# A nanobody against a Bacteroidota ester cyclase

The surface that this nanobody covered on a Bacteroidota ester cyclase was built mainly from helices and adjoining loops. It was rich in acidic side chains, with leucine, phenylalanine and proline offering nonpolar footholds between them.

Target sequence: MNTINKESFLREFMHEIWNEKNLEKIEKYIHNQYTIHLDPGDPWQGKTLSRSEFKNRLESGSFEPFPDIHFEITSAIEEEDYVAVTWILTGTNLGKIGEHPPTKRTINTTGITVYHFKDDLINGHTQIFDRKTVMKQLGFI

Starting nanobody: QLQLVESGGGLVQAGGSMRLSCAASRNTKYLIMGWHRQAPGKQRELVAKIIDKYTDYADSVKGRFTISRDNTKNTVYLQMNSLKVEDTAVYYCAAKTGREPYSYWGQGTQVTVSS

Every structure and binding outcome described here came from computation, not from experiment. Residues are numbered sequentially along each chain, without an antibody numbering scheme.

In the starting model, the nanobody's Arg26 in CDR1, and Thr97 and Tyr104 in CDR3, converged on target Glu20. Nanobody Tyr30 lay against target Lys21, Leu23, Glu59 and Phe63, while CDR2 covered target Pro67 and Leu94. A script chose the substitutions, and each mutant was built on and compared with the baseline, the best design up to that point.

## The contacts around target Glu20 and Lys21

Changing Tyr30 to Ile and Tyr104 to His was predicted to weaken binding greatly. Tyr30 had spanned four target residues, and Tyr104 had hydrogen-bonded to target Glu20. The mutant could not be placed reliably, so its contacts were unknown, and either substitution could have been responsible.

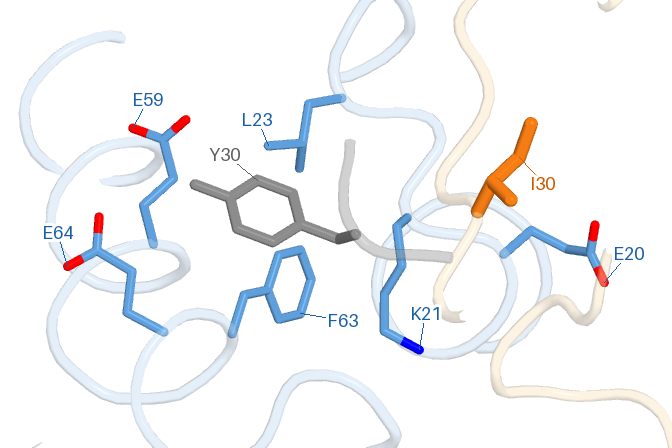
Tyr30 to Ile, overlaid on the baseline pose, with the old side chain gray, the new one orange, and target Glu20, Lys21, Leu23, Glu59, Phe63 and Glu64 blue. The close-ups each come from a single predicted structure, whose polar contacts are dashed; the discussion ignores those that don't recur across predictions.

Arg26 to Tyr scored far below the baseline. The arginine had formed a salt bridge with target Glu20, hydrogen-bonded to its backbone and rested against target Asn22. Losing the charge pair may have mattered in this background, but there was no dependable pose to show what the tyrosine did.

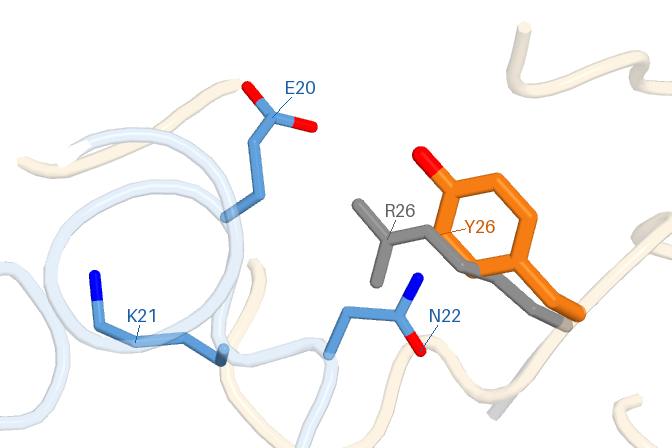
Arg26 to Tyr, overlaid on the baseline pose beside target Glu20, Lys21 and Asn22.

With Arg26 to Gln and Leu31 to Asn, the modelled interface deteriorated sharply. Glutamine could not preserve the salt bridge, and asparagine put a polar group where leucine had grazed target Glu20 and Lys21. The placement was again uncertain, and the two effects could not be separated.

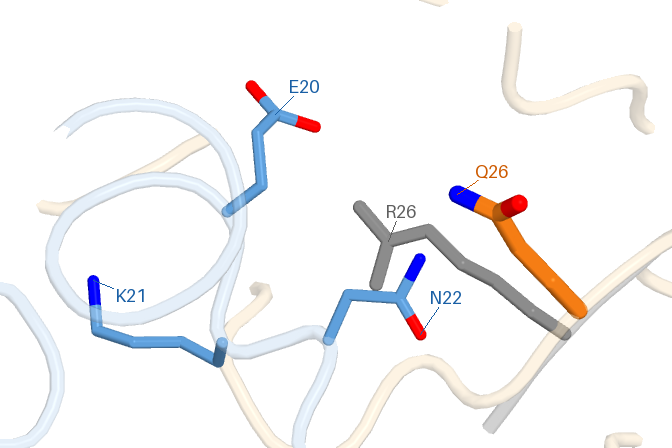
Arg26 to Gln, superimposed on the baseline pose near target Glu20, Lys21 and Asn22.

## The target loop at Pro67 and Asp68

Asp52 to Ala in CDR2, together with Lys96 to Arg in CDR3, was predicted to improve binding, and both entered the baseline. Residue 52 lay against target Pro67 before and after, while neither side chain at 96 made a persistent target contact. Removing a carboxylate near a proline and the target's acidic Asp68 could have been favorable, although neither substitution was tested alone.

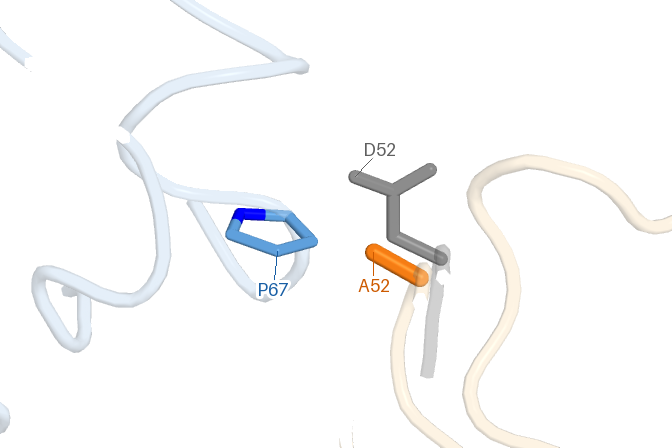
Asp52 to Ala beside target Pro67.

Ile32 to Pro in CDR1 scored above the baseline and was carried forward. The isoleucine by then only brushed target Asp68, whereas the proline packed against it. Proline also restricts the backbone, which may have held this end of CDR1 in a suitable shape.

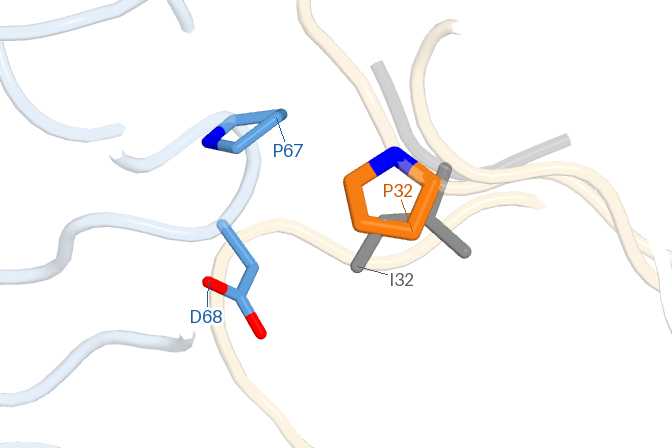
Ile32 to Pro with target Pro67 and Asp68.

## CDR1 across target Glu20 and Glu59

Arg26 to Tyr, now tried alongside Pro32, Ala52 and Arg96, was predicted to strengthen binding and joined the baseline. The tyrosine gave up the salt bridge but kept the hydrogen bond to the backbone of target Glu20, packing against that residue and target Asn22. Nanobody Ile51 also gained contact with target Asp68. The same substitution had fared badly earlier, so the intervening changes had perhaps seated CDR1 in a way that accommodated the ring.

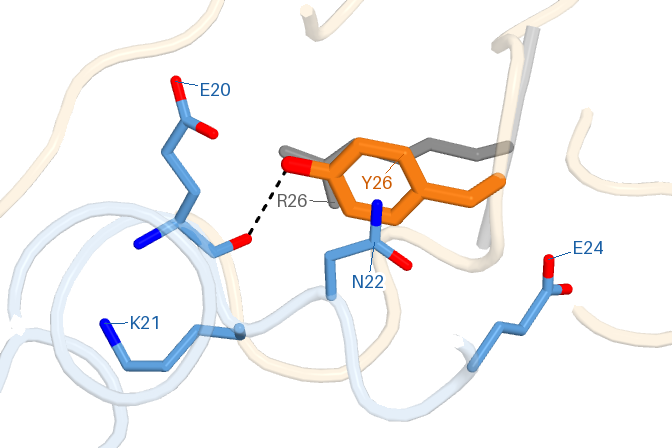
Arg26 to Tyr among target Glu20, Lys21, Asn22 and Glu24.

Returning Tyr26 to Arg while changing Tyr30 to Arg was expected to hurt binding severely. Arg26 recovered its salt bridge, and Arg30 formed others with target Glu24 and Glu59, but the tyrosine's contact with target Glu64 disappeared. Nanobody Leu31, Ile51 and Tyr54 lost packing too, although Arg99 reached target Gly91. Added charge pairs apparently did not make up for a poorer fit, even on this acidic surface.

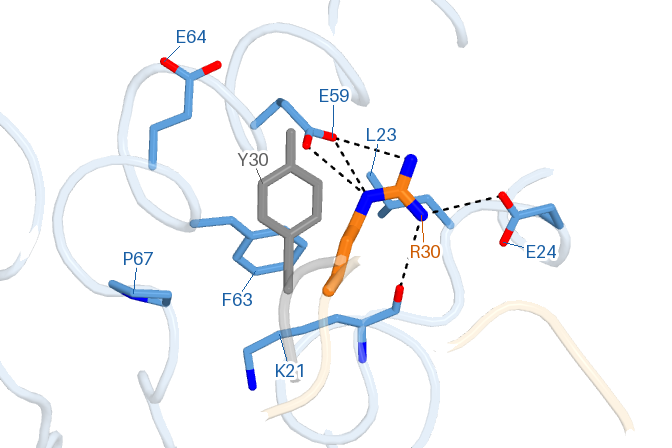
Tyr30 to Arg with target Lys21, Leu23, Glu24, Glu59, Phe63, Glu64 and Pro67.

The mutant combining Tyr30 to Phe with Tyr54 to Leu scored below the baseline. Phenylalanine kept the ring's packing partners but lacked the hydroxyl that had hydrogen-bonded to target Glu59. In CDR2, Leu54 still touched target Leu94 but no longer reached target Lys104. Either loss could have accounted for the decline.

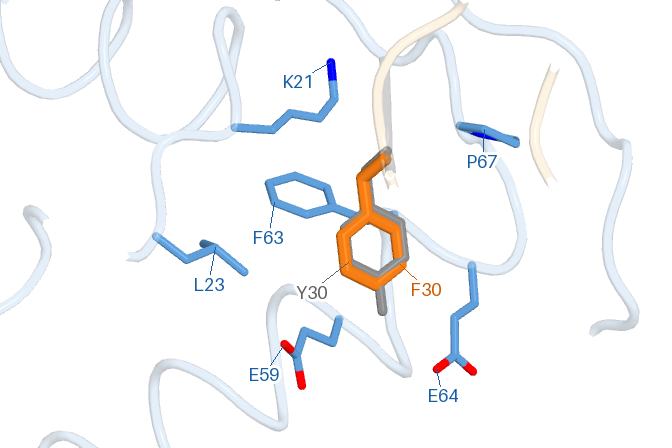
Tyr30 to Phe with target Lys21, Leu23, Glu59, Phe63, Glu64 and Pro67.

Tyr30 to Gly plus Leu31 to Tyr was predicted to impair binding greatly. Glycine removed a broadly packed ring, while tyrosine added bulk where leucine had fitted against target Glu20 and Lys21. No trustworthy pose emerged, so a gap at one position and crowding at the other remained conjectures.

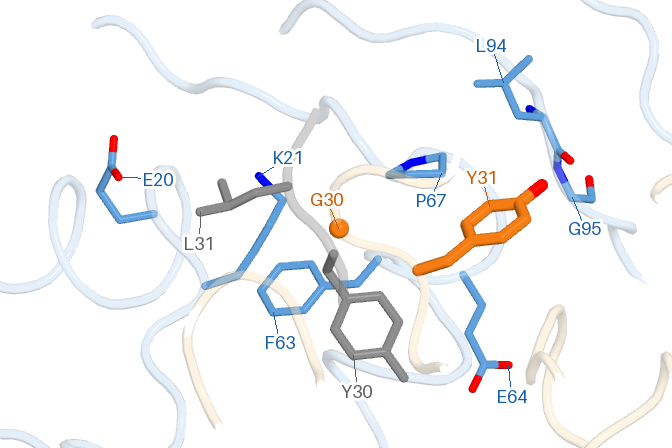
Tyr30 to Gly and Leu31 to Tyr, with target Glu20, Lys21, Phe63, Glu64, Pro67, Leu94 and Gly95.

## The target helix at Asn19 and Glu20

When Thr97 was changed to Ser in CDR3, the modelled interface deteriorated. Threonine had touched both Asn19 and Glu20 of the target, but serine retained only Asn19, and nanobody Tyr26 also stopped packing against Glu20. The missing methyl group had probably helped keep this cluster snug.

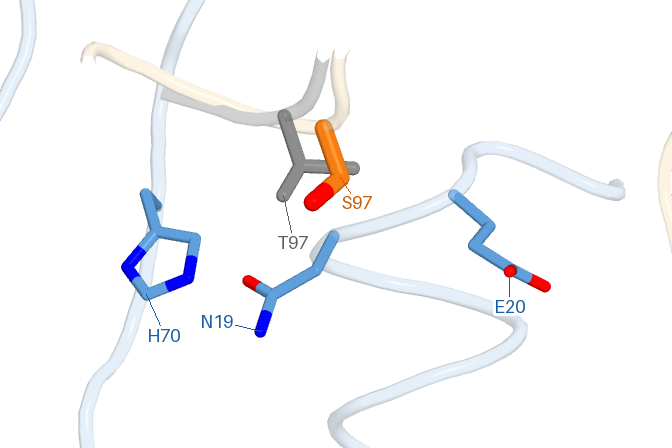
Thr97 to Ser near target Asn19, Glu20 and His70.

Leu31 to Gln scored far below the baseline. Glutamine gained a hydrogen bond to the backbone of target Glu20 but lost leucine's packing against Glu20 and Lys21. Packing between nanobody Tyr26 and target Glu20, and between nanobody Ile51 and target Asp68, also vanished. Charged side chains have nonpolar stems, and leucine seemed better suited to lie along them.

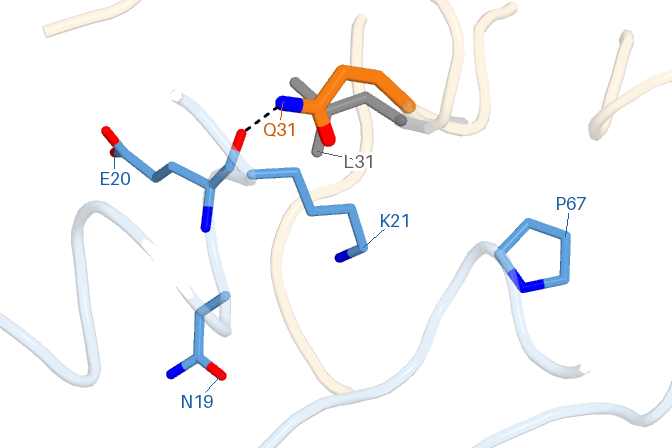
Leu31 to Gln with target Asn19, Glu20, Lys21 and Pro67.

## CDR3 beside target His70

Asn27 to Pro in CDR1, paired with Gly98 to Ala in CDR3, was predicted to weaken binding substantially. Both original residues had only skimmed the target. Pro27 now met target Glu24, Ala98 met target His70, and nanobody Arg99 reached target Thr106. These added contacts did not explain the result, though strain in either loop was possible.

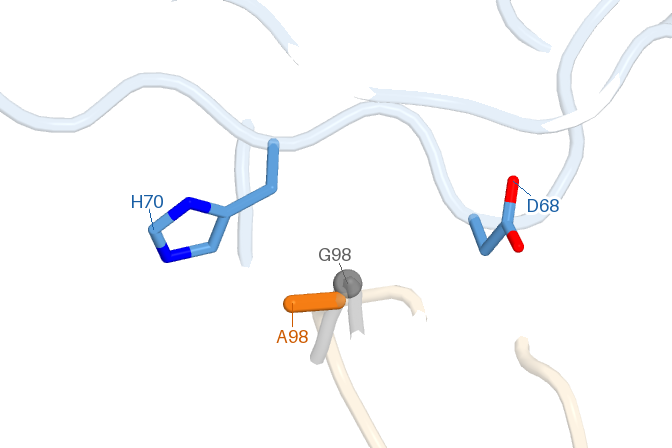
Gly98 to Ala beside target Asp68 and His70.

Gly98 to Thr, on its own, was expected to hurt binding badly. Threonine packed against target His70, where glycine had made only glancing contact with it and target Asp68. The contacts again gave no clear cause. Glycine may have allowed a backbone turn or close approach that a larger residue obstructed.

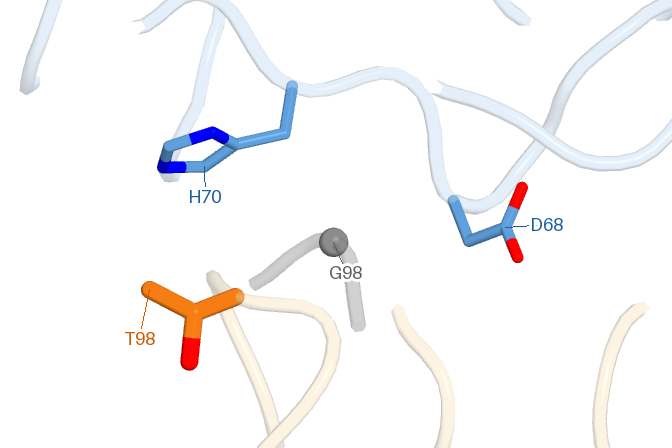
Gly98 to Thr beside target Asp68 and His70.

## The CDR1 face over target Lys21 and Asn22

With Tyr30 to Arg alone, the modelled interface deteriorated markedly. Arginine formed a salt bridge with target Glu59 and still touched Lys21 and Phe63, but lost Leu23 and Glu64. Nanobody Tyr54 also lost contact with target Lys104. With Tyr26 left in place, this suggested that position 30 gained more from a broad ring than from a complementary charge.

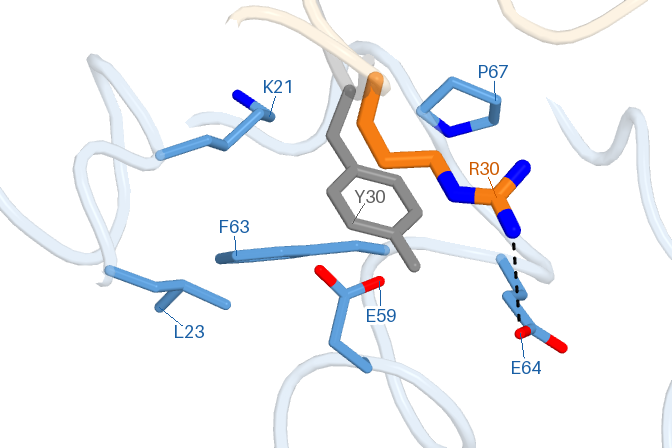
Tyr30 to Arg among target Lys21, Leu23, Glu59, Phe63, Glu64 and Pro67.

Tyr26 to Gly was predicted to impair binding severely. The hydrogen bond to the backbone of target Glu20 and the packing against target Glu20 and Asn22 all disappeared, and glycine made no lasting contact in their place. This position appeared to need a side chain long enough to reach the target.

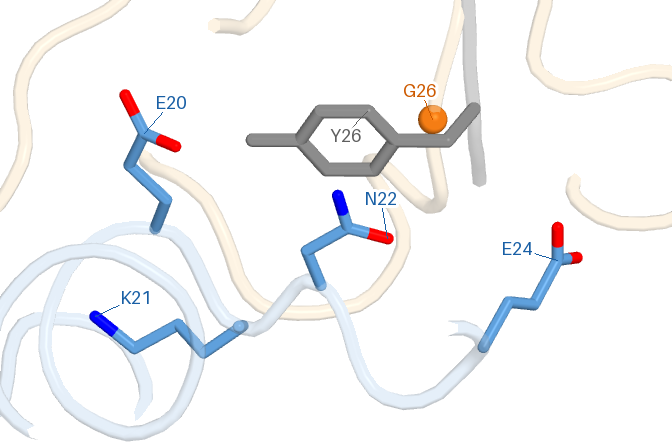
Tyr26 to Gly with target Glu20, Lys21, Asn22 and Glu24.

## The whole interface

The best design carried Arg26 to Tyr, Ile32 to Pro, Asp52 to Ala and Lys96 to Arg. It scored far above the starting nanobody, and its interface was predicted with confidence.

Final nanobody: QLQLVESGGGLVQAGGSMRLSCAASYNTKYLPMGWHRQAPGKQRELVAKIIAKYTDYADSVKGRFTISRDNTKNTVYLQMNSLKVEDTAVYYCAARTGREPYSYWGQGTQVTVSS

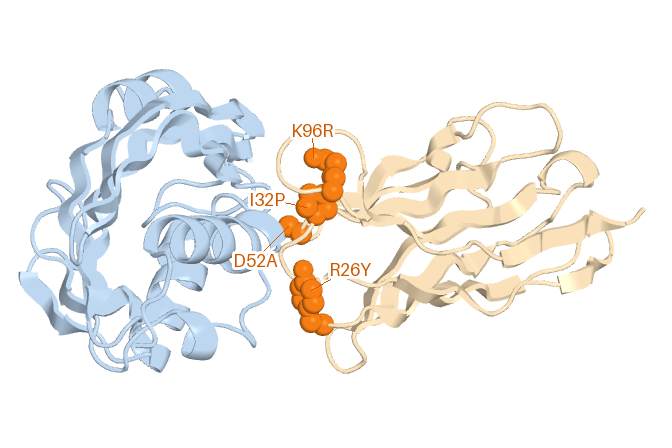
The final complex, with the target pale blue, the nanobody pale orange and the side chains that differ from the start shown as orange spheres.

The predictions favored a binder that enclosed target Glu20 with packing and neutral hydrogen bonds. On the nanobody, that meant nonpolar Leu31, methyl-bearing Thr97, Tyr104 hydrogen-bonded to target His15 and Glu20, and a large hydrogen-bond donor at 26. Tyrosine was preferred there only after Pro32, Ala52 and Arg96 were present. At binder position 30, the models favored tyrosine, with its ring against target Lys21, Leu23, Phe63 and Glu64 and a hydrogen bond to target Glu59.

Over target Pro67, Asp68 and Leu94, the favored design offered nonpolar Pro32, Ile51 and Ala52, with Tyr54 extending to target Lys104. The predictions argued against stripping the side chain from binder position 26, making 31 polar, enlarging Gly98, or trading the ring at 30 for arginine simply because the target surface was acidic.